Student: The target is the ATP-dependent Clp protease adaptor protein ClpS from Marinilabiliaceae. Its largely helical site mixes aromatic and aliphatic side chains with amides and charges of both signs. How can a 66-residue minibinder cover the greasy parts while satisfying their polar neighbours?

The target sequence is: MVAFSKKWKKDELDKSTGKQKMLILHNDSVNSFDYVIKTLCEVCDHDTIQAEQCAFLTHFKGQCEIAVGEVADLVPLKNKLLNKNLIVSIH

The starting binder is: NMIKEMIKELKEADQDLLNIMKEIFVIKQELGPEAYAEEFKEIMDDIEDAQKDIREMVRELKELLQ

Predicted complex (target, then binder):
Amino acid sequence: MVAFSKKWKKDELDKSTGKQKMLILHNDSVNSFDYVIKTLCEVCDHDTIQAEQCAFLTHFKGQCEIAVGEVADLVPLKNKLLNKNLIVSIH
Amino acid sequence: NMIKEMIKELKEADQDLLNIMKEIFVIKQELGPEAYAEEFKEIMDDIEDAQKDIREMVRELKELLQ
């Protein structure tokens, strides 16, 4: 069990530690669902369904992956989202 | 064409998953925050994975249209 779990985890890390990082949205108690959805559509090019899924998952699970890419591509998105009062981080 | 119809069907499935997530949330609210917490988390994780797969398939199909 542990050996299989480590192998699967290593394969995931290889994908994400290449040139690809994740932009993560964190739950907050201030912003409405509608504001989060609108902001994700505007900044991250989400369609409405994807933005709604991410907003709901963030509320339900505490966080959600909203973009994947190279750090150079994610930093501008992170900064725009921070300026719009969303809590985000790059992992 | 067939690729556009496939994209339409995948987007419909994506919406269905969102609706299921909303129904699960309502059930969770009725049962309380501690009831079946781990089981609900596992179900939501599985739904999120399916949504990511659908998004990837739509992206790949859209590349074929270009």
């Amino acid at each position: 069990m542990v050996a299989f779990s480590k192998k699967w985890k290593k394969d995931e890390l290889d994908k994400s530690t290449g040139k690809q990082k994740m932009l993560i949205l964190h739950n907050d108690s201030v912003n409405s669902f509608d504001y989060v959805i609108k902001t994700l559509c505007e900044v991250c090019d989400h369609d409405t369904i994807q933005a709604e899924q991410c907003a709901f998952l963030t509320h339900f699970k505490g966080q959600c992956e909203i973009a994947v890419g190279e750090v150079a591509d994610l930093v501008p998105l992170k900064n725009k989202l921070l300026n719009k009062n969303l809590i985000v981080s790059i992992h | 064409n067939m690729i556009k119809e496939m994209i339409k069907e995948l987007k419909e499935a994506d919406q269905d998953l969102l609706n299921i997530m909303k129904e699960i949330f309502v059930i969770k609210q009725e049962l309380g925050p501690e009831a079946y917490a781990e089981e609900f988390k596992e179900i939501m994780d599985d739904i999120e994975d399916a949504q990511k797969d659908i998004r990837e398939m739509v992206r790949e199909l859209k590349e074929l249209l270009q």

Tutor: Comparing mutants one at a time helps answer that. All the structures and binding effects here are computed, not measured.

Student: What does F40M do, in the binder's second helix?

Tutor: Predicted affinity is about unchanged, so the starting design remains the current lead. F40 rests against target F60, whereas methionine finds no lasting partner. That contact seems dispensable here.

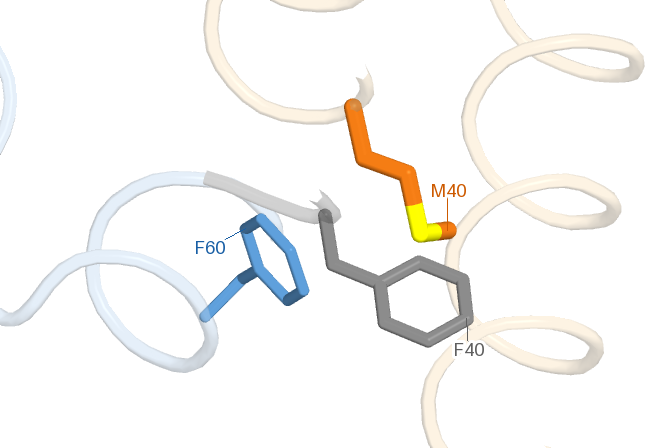
F40M beside target F60, with the old side chain gray, the new one orange and target residues blue. Only one of the repeated predictions is pictured each time, with dashes for its possible hydrogen bonds; the text goes by what most predictions agree on, which may be fewer bonds.

Student: And K22G, in the first helix?

Tutor: It ranks far lower. Lysine forms a salt bridge with target E52, but the mutant cannot be placed reliably, so its contacts are unknown. Glycine removes the side chain and tends to destabilize helices, and either could matter.

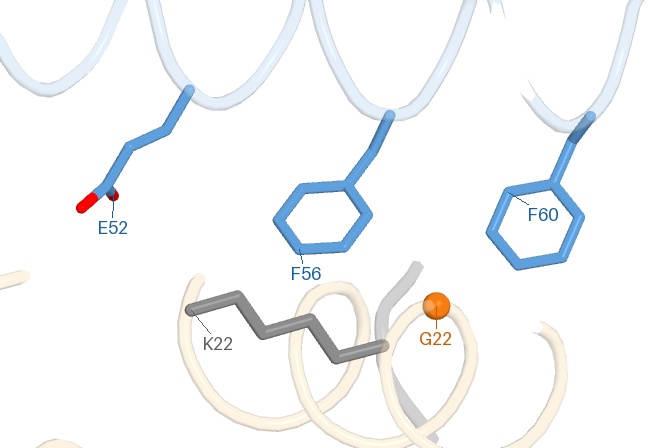
K22G with target E52, F56 and F60.

Student: What about Q15W, earlier in that helix?

Tutor: Predicted affinity falls. Glutamine only grazes target I49. Tryptophan may be too bulky there, though the mutant's pose is too uncertain to tell.

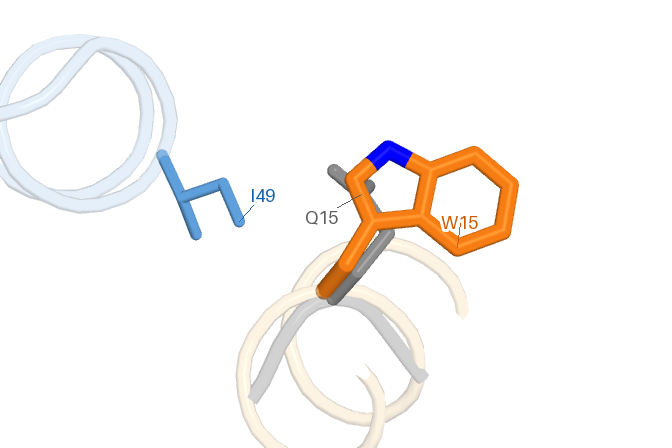
Q15W near target I49, with the old binder laid onto the new pose.

Student: How does D45S fare, in the second helix?

Tutor: The modelled interaction gets much stronger, and this mutant becomes the current lead. A salt bridge to target K61 gives way to a hydrogen bond, and binder M44 now also packs against K61. A small neutral side chain may cost less to strip of water while letting the lysine settle against its neighbour.

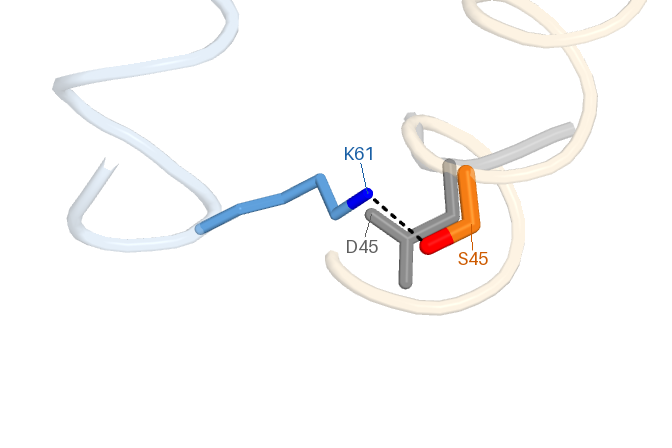
D45S and target K61, with the old binder superimposed on the new pose.

Student: Building on that, what does R55N do further along the helix?

Tutor: It comes out far behind in the prediction. Arginine pairs with target D47 and both hydrogen-bonds to and lies against target Q50. Asparagine, probably too short, holds neither. A new salt bridge from binder K11 to D47 does not make up the difference.

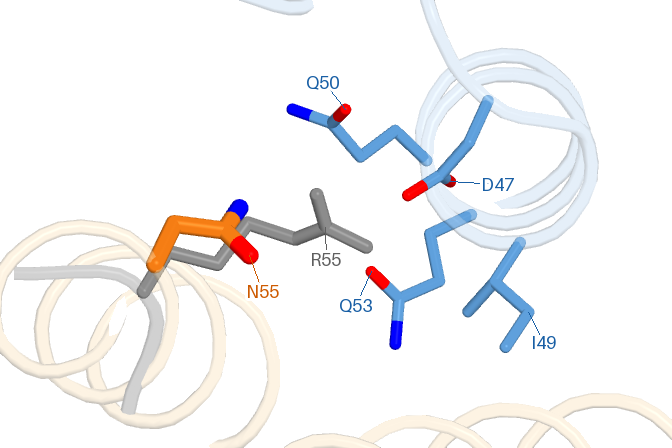
R55N with target D47, I49, Q50 and Q53.

Student: Back at position 40, what about F40L?

Tutor: This one ranks lower. Leucine loses target F60 and the binder shifts. Binder I24 leaves F60, L18 leaves target F56, and D14 loses a hydrogen bond to target Q53 while approaching the like-charged D47. Since methionine also loses F60 without a penalty, the shift is the likelier cause.

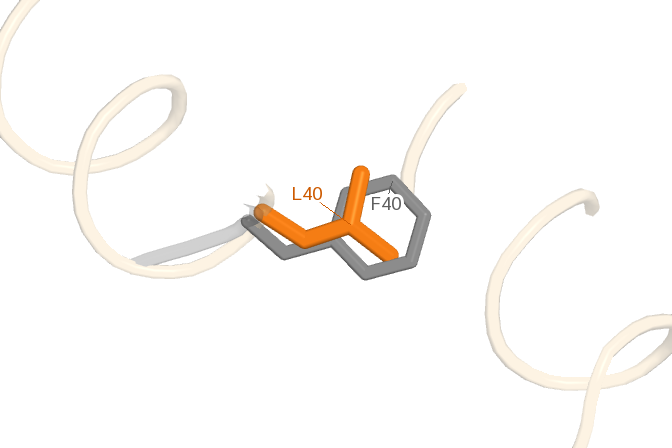
F40L, with the old binder laid onto the new pose.

Student: What happens with M21Q, in the first helix?

Tutor: Predicted affinity falls sharply. Methionine lies across target Q53, F56 and L57, while glutamine offers only a hydrogen bond to Q53. Binder L18 also loses target I49 and F56. This patch appears to need nonpolar coverage.

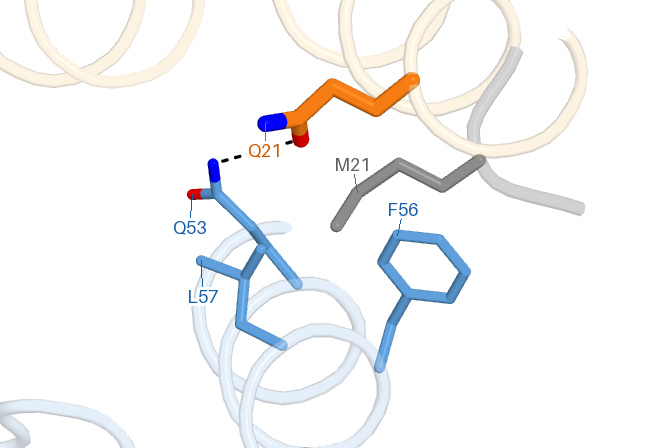
M21Q among target Q53, F56 and L57.

Student: And E63Y, near the end of the second helix?

Tutor: The prediction hardly moves, and the mutation is not kept. Neither side chain engages the target consistently.

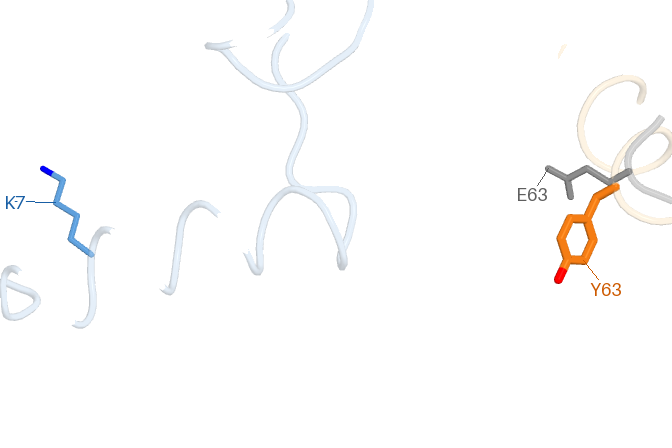
E63Y with target K7.

Student: What does S45R do?

Tutor: The modelled interaction gets much weaker. Serine's hydrogen bond to target K61 disappears, and arginine merely brushes that lysine. Its bulk and positive charge both plausibly work against it.

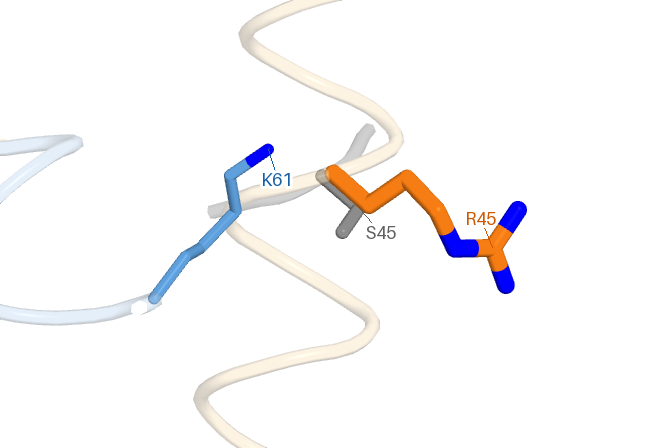
S45R beside target K61.

Student: Next door, how about M44Y?

Tutor: It ranks far below the current lead. Tyrosine keeps methionine's contacts with target F60 and K61 and adds L57. However, binder I24 and F40 lose F60, and L18 loses target F56. The large, rigid ring seems to disrupt the packing around it.

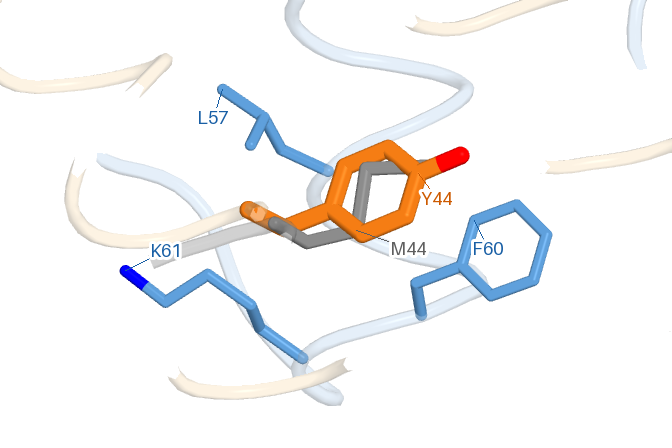
M44Y with target L57, F60 and K61.

Student: Does L64I, at the end of that helix, change anything?

Tutor: Predicted affinity stays about level, so the current lead stands. Neither isomer has a stable contact with the target.

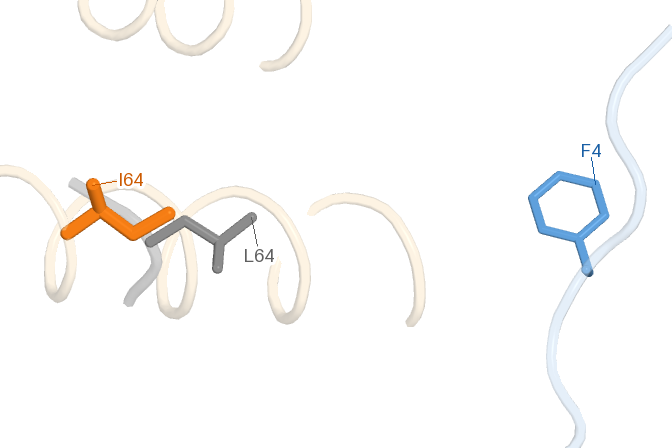
L64I with target F4.

Student: And K41S, earlier in the second helix?

Tutor: That mutant comes out far behind in the prediction. Lysine only skims target F60 and K61, and serine holds neither, which hardly explains so large a drop. The pose also shifts, taking binder Q15 and L18 off target I49 and L18 off F56, so the effect may be indirect.

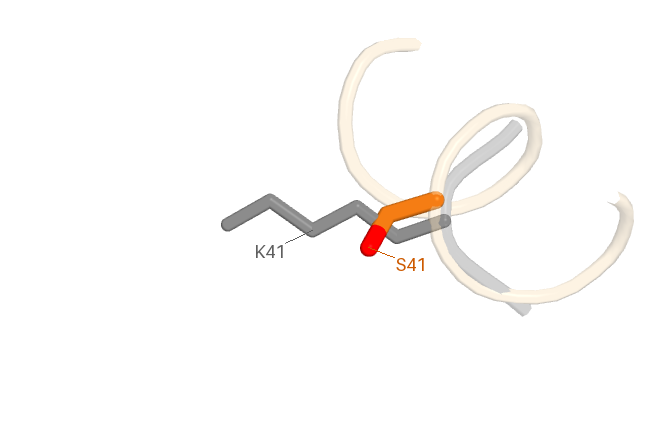
K41S, with the old binder superimposed on the new pose.

Student: What about the charge reversal K28E, in the first helix?

Tutor: Predicted affinity rises greatly, and K28E joins D45S in the current lead. Lysine leans on target F60. Glutamate keeps that contact and also packs against and hydrogen-bonds to target H59, while binder K41 settles against target K61. A carboxylate can accept a hydrogen bond from histidine, which probably helps secure this edge of the aromatic patch.

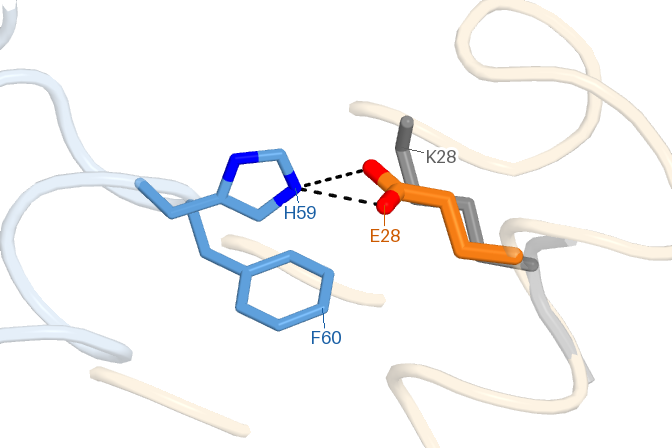
K28E with target H59 and F60.

Student: How does Q51S do, in the second helix?

Tutor: It ranks higher and is carried forward too. Glutamine rests against target Q53, whereas serine hydrogen-bonds to it. The short hydroxyl side chain may meet that amide with less flexibility to give up.

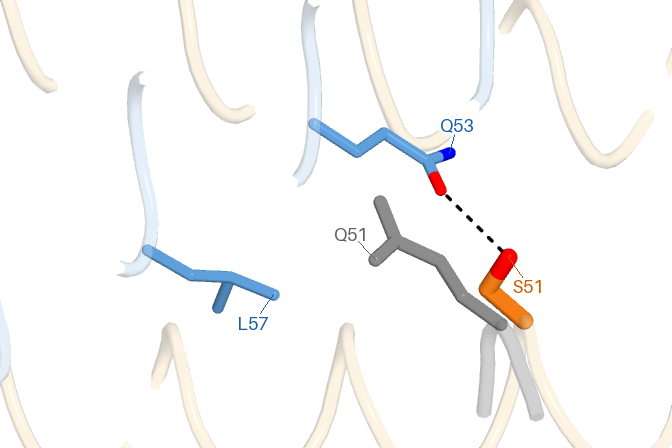
Q51S with target Q53 and L57.

Student: What does M44D do on that background?

Tutor: The modelled interaction gets far weaker. Methionine covers target F60 and K61, but aspartate scarcely reaches K61, and binder E28 and F40 lose F60 as well. A short, charged group is probably poor cover for an aromatic ring, even with a lysine nearby.

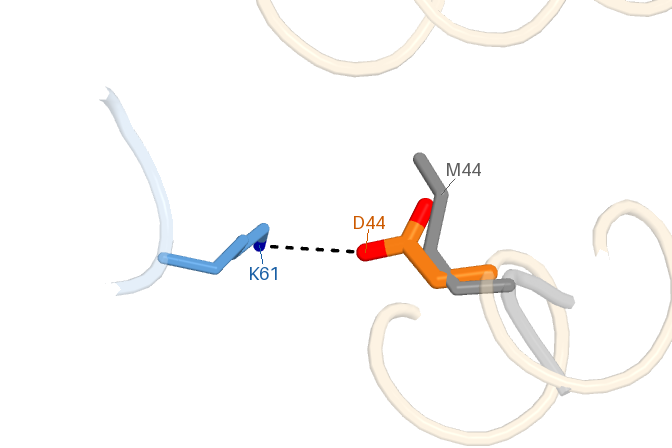
M44D near target K61, with the old binder laid onto the new pose.

Student: And M44L?

Tutor: It comes out about even in the prediction, so methionine stays. Leucine retains target F60 and K61 and adds L57. Set beside tyrosine and aspartate, it suggests that this position suits a medium-sized nonpolar side chain.

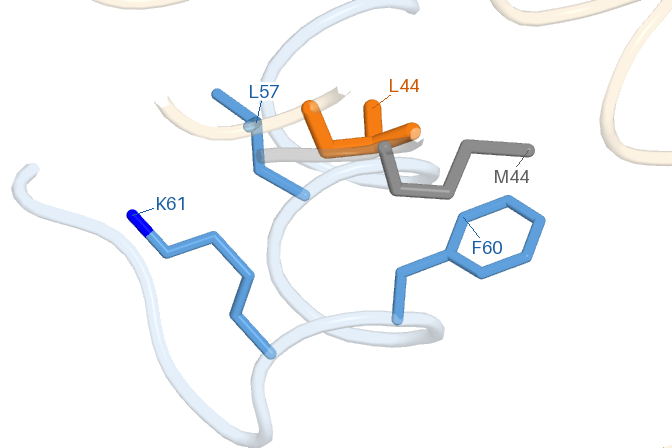
M44L with target L57, F60 and K61.

Student: Returning to the first helix, what about K22D?

Tutor: It ranks about the same, and lysine is retained. The salt bridge to target E52 goes, but both residues pack against target F56. The charge pair therefore looks optional, and glycine's earlier penalty may reflect lost packing or helix stability, although the backgrounds differ.

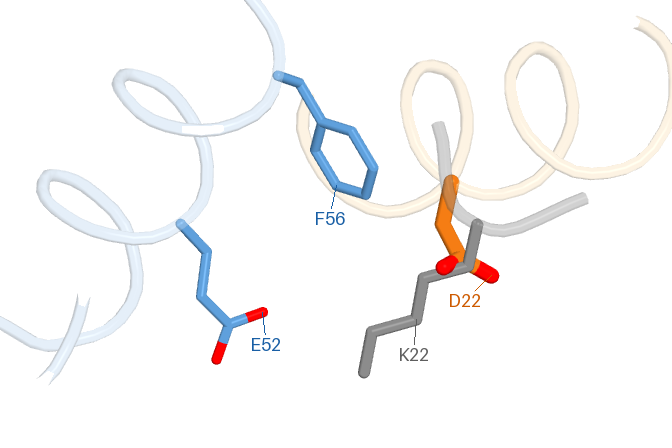
K22D with target E52 and F56.

Student: Which design is best overall?

Tutor: The one carrying D45S, K28E and Q51S. It ranks far above the start, and its interface is predicted with confidence.

Its sequence is: NMIKEMIKELKEADQDLLNIMKEIFVIEQELGPEAYAEEFKEIMSDIEDASKDIREMVRELKELLQ

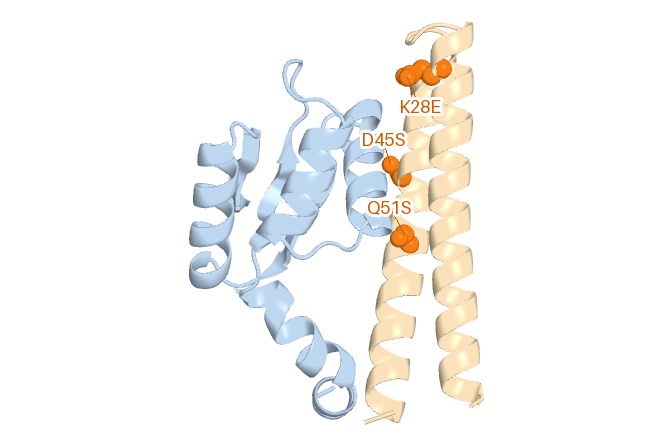
The whole final complex, with the target pale blue, the binder pale orange and the side chains from K28E, D45S and Q51S as orange spheres.

Student: So what does this target want from a binder?

Tutor: The predictions favor nonpolar cover over target F56, L57 and F60, with methionine at binder position 21 and methionine or leucine at 44. Binder L18, I24 and F25 complete that surface, though no mutant tests them directly.

Around it, they favor glutamate at 28 for target H59, serine at 45 for K61, serine at 51 for Q53, and arginine at 55 for D47 and Q50. Lysine is preferred to serine at 41, while 22 accepts lysine or aspartate. Binder D14, E48 and K52 add untested polar links to target Q53, K61 and E65, respectively.

They disfavor glutamine at 21, aspartate or tyrosine at 44, glycine at 22, tryptophan at 15, leucine at 40, arginine at 45 and asparagine at 55. Judge each salt bridge separately, and be wary of any added contact that disturbs the packing beside it.